The site on this target, a Ralstonia protein with a tetracycline repressor-like C-terminal domain, mixes aromatic and aliphatic side chains with charged ones. A binder has to cover the nonpolar surface without leaving those charges buried and unpaired. All structures and binding effects described here are computed predictions, not experimental observations.

Target sequence: MGSIAEKLGPMPDATTRLKGIFDRYGTWFRTPEFAGCLFEHALAEFGDTWPEVTDVAVRYRDDLLAMMETLLKDVVPANTARRLAGVYVMRLAGVTADARAIGDPSAASQAWHAAETLLHQARAATEAV

The starting design is an 80-residue minibinder that meets the site with two helices: MDDDDDDDDDDDDDEFDFKELFEIRKALLALLRPYIRELEHLIDKGEDPDEIEEIEEIIEEILERALEVLERYSEILLRL

Computed backbone of the complex, before any changes:
């Protein structure tokens, strides 16, 4: 909880920073004002007519993916980091939608548990080489 | 009794701007009613070139504001 870098000192490990992202999404989901991701609403209302709206949403996704990929590169090889980052972004998007639709307060922690399991499996495969 | 007054944690308020996410959502939603109204005008008046141009200029202003709102939303989400 709190800012990733400032709460955890100068250089927390990548796994702690990745978990921090999922934890803050979980805190967001539990706010009374939470109503899902605004990009989904904007795409539904503007995206068919205005590709510029889609461009902003895609840029956000790409920036989030690049951030996660950078963190993952500290603990797995580069091509694995890119693949896992894509899976992580998809899981965050899915649990954001589920948090809105179903209201499961544990959605973000369940997504992190799955993400952490995938990371452990990827690291074990790398170290077995 | 007196040592039940344990107040700390009022120094560093580095909470994420969840209220700003809510205000940004309200700002985008406030653009939807005028946007839909202008789309309905296009459907009704889509053969008069001067009216179409006026309507399209209004829609472009709405879009520019919507894009500003969404770029701010992206900035806040990336800090989560």
């Amino acid at each position: 909880m709190g800012s990733i870098a400032e709460k955890l000192g100068p250089m927390p490990d990548a796994t702690t920073r990745l978990k921090g992202i999922f934890d803050r999404y979980g805190t967001w989901f539990r706010t009374p004002e939470f109503a899902g991701c605004l990009f989904e609403h904007a795409l539904a209302e503007f995206g068919d007519t205005w590709p510029e709206v889609t461009d902003v949403a895609v840029r956000y996704r790409d920036d989030l993916l690049a951030m996660m990929e950078t963190l993952l590169k500290d603990v797995v090889p580069a091509n694995t980091a890119r693949r896992l980052a894509g899976v992580y972004v998809m899981r965050l998007a899915g649990v954001t939608a589920d948090a809105r639709a179903i209201g499961d307060p544990s959605a973000a922690s369940q997504a992190w548990h799955a993400a952490e399991t995938l990371l452990h499996q990827a690291r074990a495969a790398t170290e077995a080489v | 009794m007196d040592d039940d007054d344990d107040d700390d944690d009022d120094d560093d308020d580095d909470e994420f701007d969840f209220k700003e996410l809510f205000e940004i959502r309200k700002a985008l939603l406030a653009l939807l009613r005028p946007y839909i109204r202008e789309l309905e005008h296009l459907i009704d008046k889509g053969e008069d070139p001067d009216e179409i141009e006026e309507i399209e200029e209004i829609i472009e202003e709405i879009l520019e504001r919507a894009l500003e709102v969404l770029e701010r939303y992206s900035e806040i989400l990336l800090r989560l």

Each design is made from, and compared with, the best one so far, called the template.

## Design 1

E23R+I76L scores below the template. Neither binder position holds a steady target contact before or after. The pose shifts, however, and binder Phe18 leaves target Thr27 and Thr31 while binder Leu21 leaves target Trp28. Any effect of the replacements appears to be indirect.

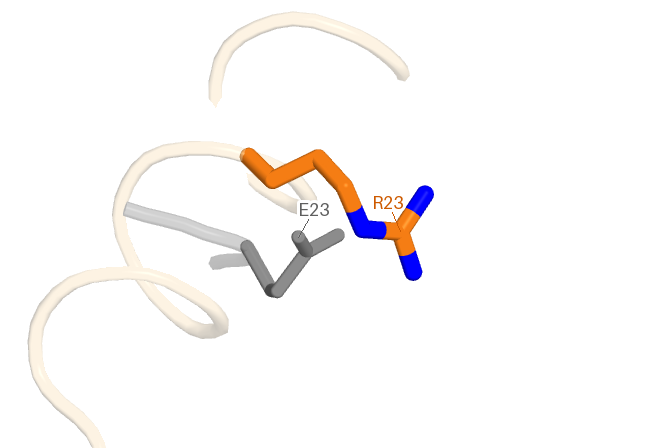
E23R, with the old binder laid onto the new pose, the old side chain gray and the new one orange; target residues, blue in close-ups, are too distant to be drawn. These views use one predicted model apiece and draw its polar contacts as dashes; the description keeps to bonds found in a majority of the models.

## Design 2

L28Y+Y73L falls far below the template. Binder Leu28 rests against target Leu38, Ala42 and Phe46, whereas the bulkier tyrosine finds no steady contact in a shifted pose. On helix 2, Leu73 gives up tyrosine's hydrogen bond to the target Leu38 backbone but reaches target Trp28. Poor fit at position 28 is a plausible cause, though it is not isolated.

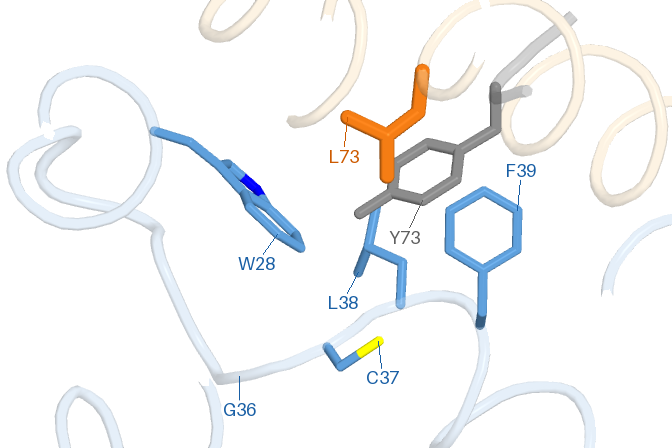
Y73L with target Trp28, Leu38 and Phe39.

## Design 3

D11E+R25F+I59Q+L80Q scores above the template and takes its place. Binder Phe25 trades arginine's hydrogen bond to target His41 for packing against target Leu38, Ala42 and Phe46, a nonpolar patch that plausibly suits a ring better than a charge. In the binder, Gln59 only grazes target Trp50, Gln80 moves to target Met67, and position 11 stays out of contact. The pose also shifts, pairing binder Glu15 with target Arg24, so the credit cannot be assigned.

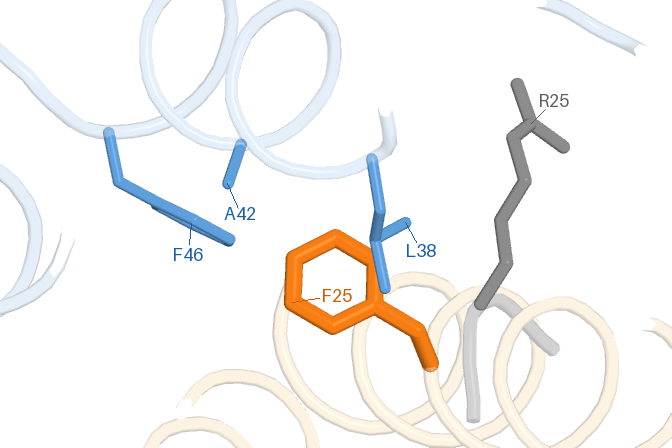
R25F with target Leu38, Ala42 and Phe46, the old binder laid onto the new pose.

## Design 4

L32G+Q59F+L63Y+I76K scores far below the template. Glycine removes the helix 1 side chain covering target Phe46 and Trp50, and may loosen the helix. Binder Lys76 loses that position's hydrogen bond to target Arg24. Binder Phe59 and Tyr63 both lie against target Trp50, and the tyrosine hydrogen-bonds to target Glu52, but these contacts evidently do not compensate.

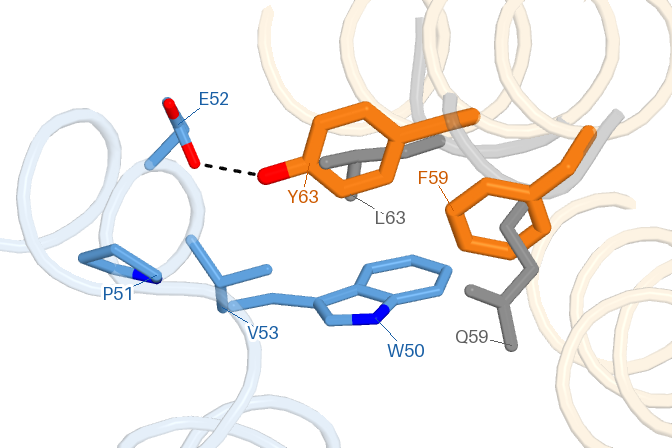
L63Y and Q59F with target Trp50, Glu52 and Val53.

## Design 5

D14A+L70N+I76S+L77P lands far below the template, with no reliable pose. In the template, binder Leu70 sits against target Leu38, Phe39 and Ala42, and binder Leu77 against target Trp28 and Tyr60. Asparagine would put a polar amide on nonpolar surface, and proline could disrupt helix 2. Either seems likelier to matter than the other replacements.

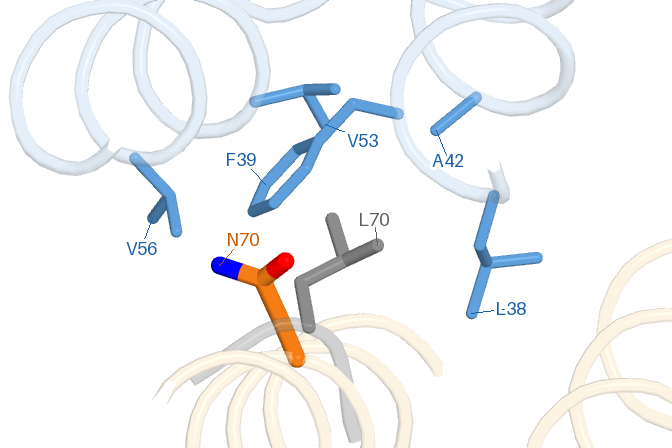
L70N, laid onto the earlier design's pose, with target Leu38, Phe39 and Ala42.

## Design 6

E15M+F22A+L29R scores about level with the template, which stays. Binder Arg29 adds a salt bridge to target Glu45, while binder Ala22 gives up most of phenylalanine's packing around target Leu38. Binder Met15 moves to target Thr27, Trp28 and Thr31, and binder Asp14 takes over its position's salt bridge to target Arg24. Gains and losses may cancel.

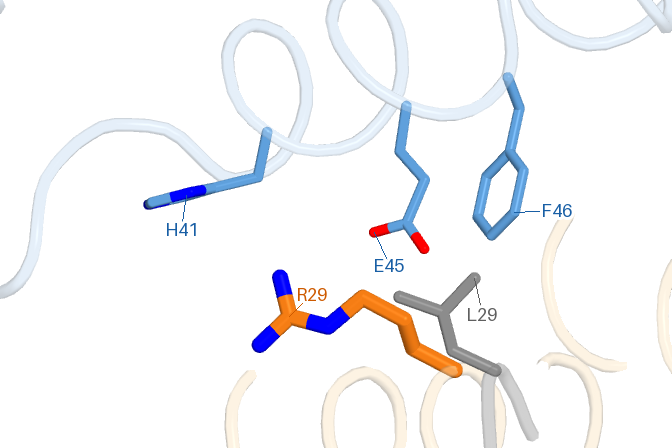
L29R with target His41, Glu45 and Phe46.

## Design 7

F16I+F22M+L67K+E71D drops far below the template. Binder Ile16 loses phenylalanine's contacts with target Arg24, Thr27 and Trp28. Binder Met22 keeps most of its position's partners, and binder Asp71 retains the salt bridge to target Arg59. Binder Lys67 brings a charge against target Val53 and Val56 without pairing with nearby Glu52, which may be costly.

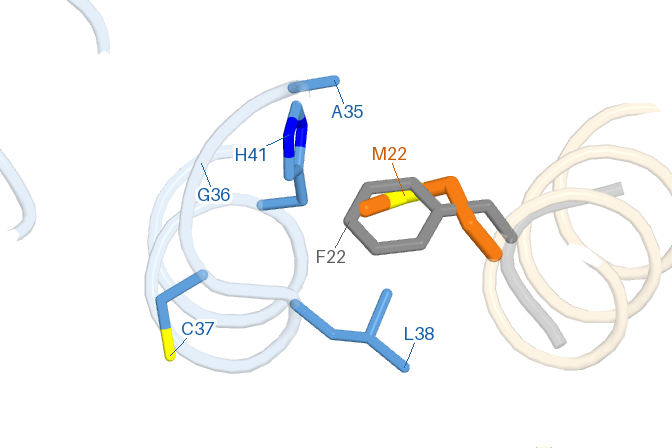
F22M with target Ala35, Leu38 and His41.

## Design 8

F16W+F22L+L29Y+Q80F scores below the template. Binder Tyr29 hydrogen-bonds to target Glu45, and binder Phe80 extends to target Gly20, Ile21 and Arg24. Meanwhile, binder Trp16 has no steady partner, binder Leu22 makes only glancing contacts, and salt bridges to target Arg24 and Glu45 disappear. These losses may outweigh the added packing.

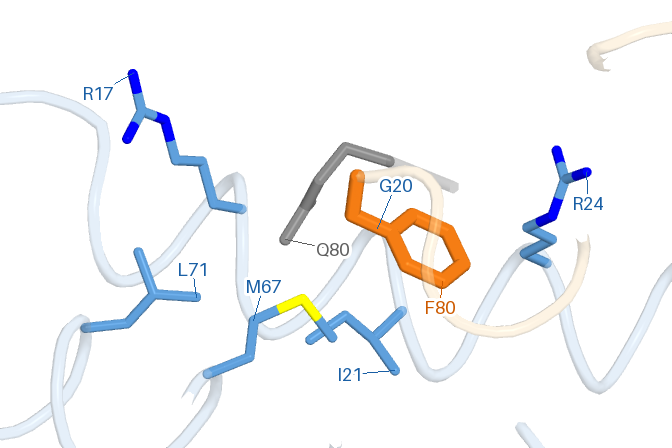
Q80F with target Gly20, Ile21, Arg24 and Met67.

## Design 9

E71R+Y73L scores far below the template and yields no dependable pose. Binder Arg71 would face target Arg59 with a like charge where glutamate forms a salt bridge. Binder Leu73 cannot make tyrosine's hydrogen bond to the target Leu38 backbone. Losing both polar links together may be the problem.

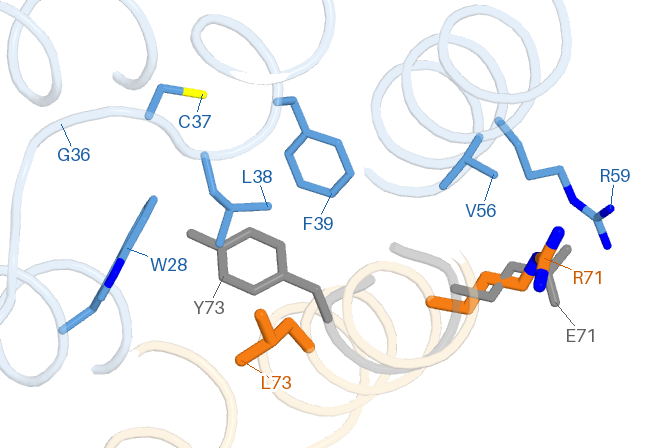
Y73L and E71R with target Leu38, Phe39, Val56 and Arg59.

## Design 10

F16H+Y73L+L78S comes out far below the template, and its placement is uncertain. Serine is too small and polar to reproduce binder Leu78's packing against target Tyr60, Asp63 and Leu64. Histidine makes binder position 16 more polar, and the hydroxyl at binder position 73 is gone. Their separate effects are unresolved.

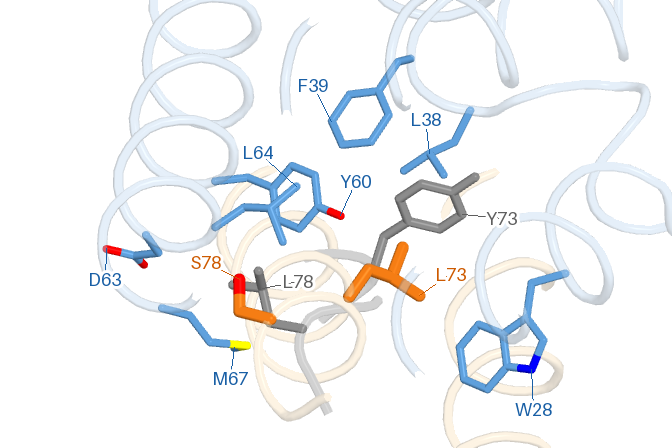
L78S and Y73L with target Leu38, Phe39, Tyr60 and Leu64.

## Design 11

L29Q+L32M scores above the template and is carried forward. Binder Gln29 keeps leucine's packing against target Glu45 and Phe46 and adds a hydrogen bond to the glutamate. An amide plausibly suits this border between charged and aromatic surface. Binder Met32 still covers target Phe46 and Trp50, so the contacts say little about its share.

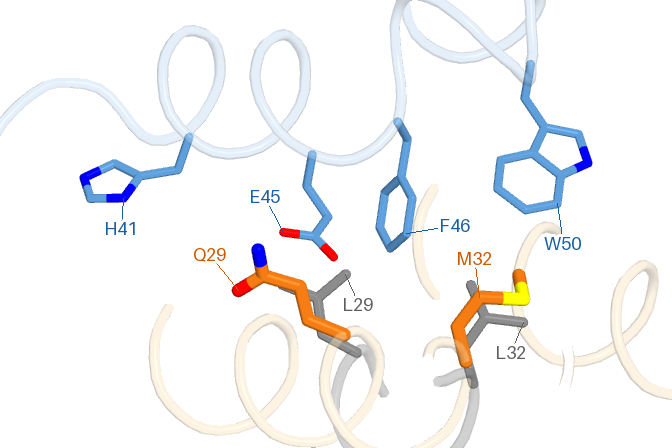
L29Q and L32M with target Glu45, Phe46 and Trp50.

## Design 12

E15M+K19A+E71R roughly ties with the template and is not kept. Binder Met15 exchanges a salt bridge to target Arg24 for packing on target Trp28 and Thr31, and binder Ala19 still touches target Glu33. Binder Arg71 stays against target Val56 but loses the bridge to Arg59. That bridge looks dispensable here, so its loss alone probably does not explain design 9.

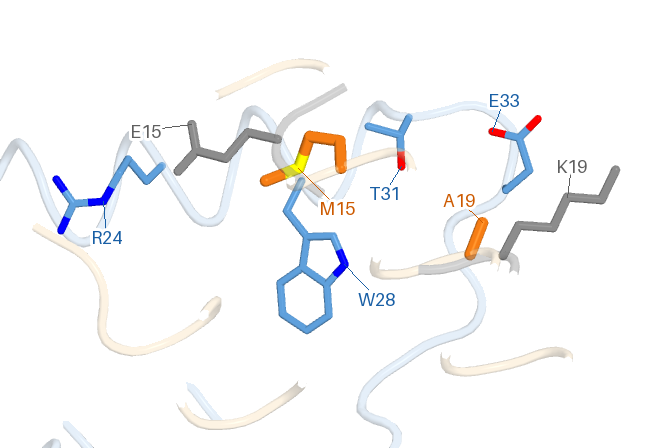
E15M and K19A with target Arg24, Trp28, Thr31 and Glu33.

## Design 13

M32L+Y73L+S74G scores far below the template. Binder Leu32 keeps the same partners, but binder Leu73 retains only target Leu38, and binder Gly74 hardly reaches target Phe39 and Tyr60. Binder Phe16 also loses contact. Glycine may weaken helix 2 just where its neighbor loses hydrogen bonds to the target backbone.

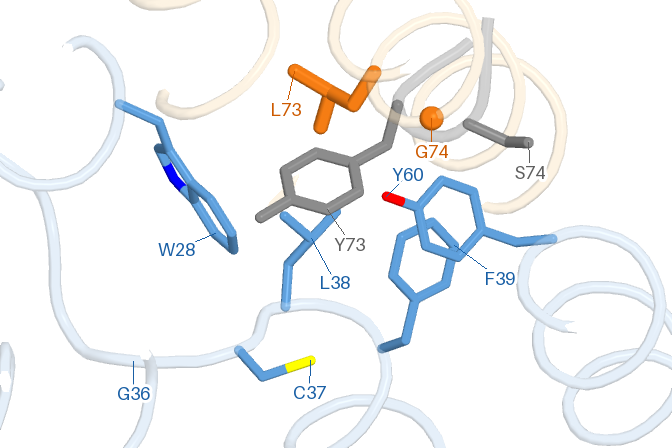
Y73L and S74G with target Leu38, Phe39 and Tyr60.

## Design 14

E15M+A66L+Y73L scores above the template and becomes the new one. Binder Leu66 reaches target Phe46, where alanine has no steady contact. Binder Leu73 sheds tyrosine's hydrogen bonds but packs against target Trp28, Leu38 and Phe39. Binder Met15 leaves target Arg24 for Thr27 and Arg30, while binder Phe18 takes over from Phe16 at target Thr27. Leucine at 73 is therefore workable in this company, and its earlier poor results probably depend on the accompanying replacements.

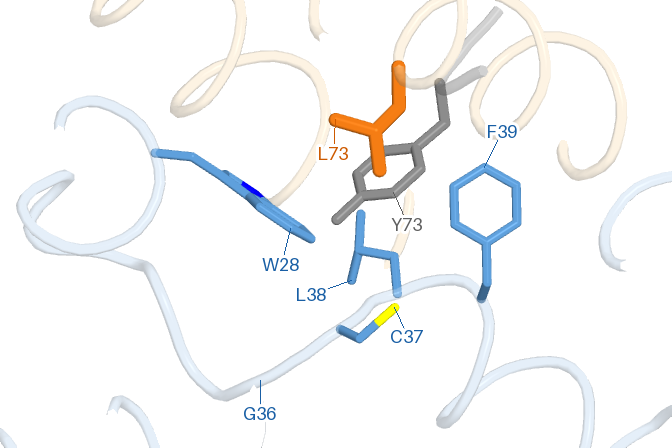
Y73L with target Trp28, Leu38 and Phe39.

## Design 15

L63N+L66W+L78Q falls far below the template, with no trustworthy pose. Polar amides replace binder Leu63, beside target Trp50, and binder Leu78, beside target Tyr60, Leu64 and Met67. Tryptophan at binder position 66 may also crowd target Phe46. Any of the three could be responsible.

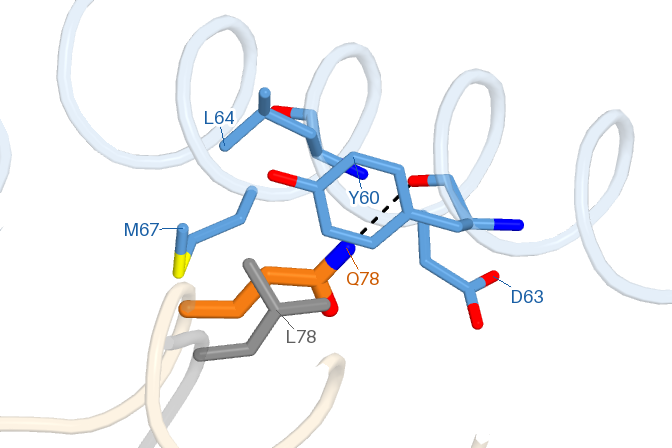
L78Q with target Tyr60, Asp63, Leu64 and Met67.

## Design 16

K19A+P34K scores about the same as the template, which is retained. Binder Ala19 loses lysine's contact with target Glu33 and just brushes Thr31. Binder position 34 has no steady target contact with either side chain. Both appear peripheral.

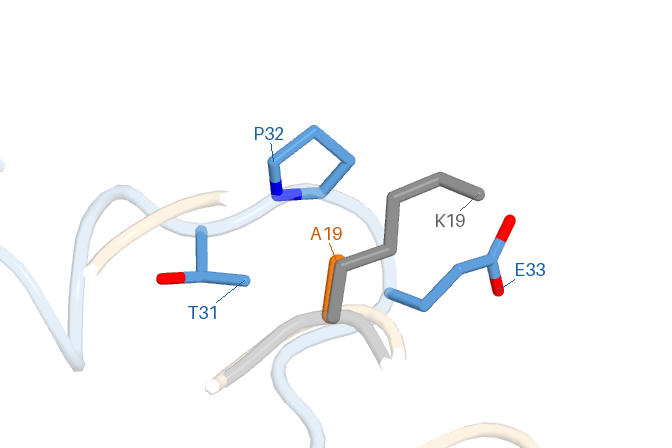
K19A with target Thr31, Pro32 and Glu33.

## What the predictions favor

Design 14 is the best overall, scoring far above the start with a confidently predicted interface. It combines the replacements from designs 3, 11 and 14.

Final sequence: MDDDDDDDDDEDDDMFDFKELFEIFKALQALMRPYIRELEHLIDKGEDPDEIEEIEEIQEEILERLLEVLERLSEILLRQ

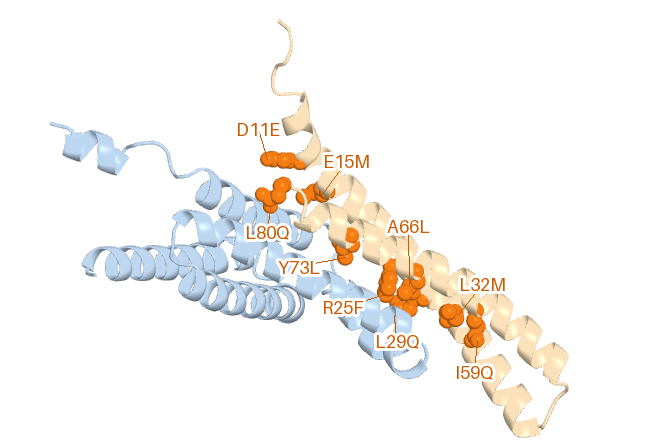
The final complex, with the target pale blue, the binder pale orange, and side chains that differ from the start as orange spheres.

The predictions favor broad nonpolar coverage. Binder Phe25, Leu70 and Leu73 gather around target Leu38, with the two leucines also meeting Phe39. Binder Met32, Leu63 and Leu66 cover target Phe46 and Trp50 between them. Binder Leu67 meets target Val53 and Val56, and binder Leu77 and Leu78 cover the surface around target Tyr60.

Polar side chains fit at the borders: binder Gln29 and Arg33 toward target Glu45, and binder Asp14 toward target Arg24. Binder positions 19 and 34 appear tolerant, and the salt bridge from position 71 seems optional.

The predictions argue against glycine or proline at the binder's helical contacts, polar or charged replacements for its leucines at 67, 70 and 78, and bulky rings at 28 or 66. Because every design changes several residues, these preferences are inferences, best applied with the neighboring side chains in mind.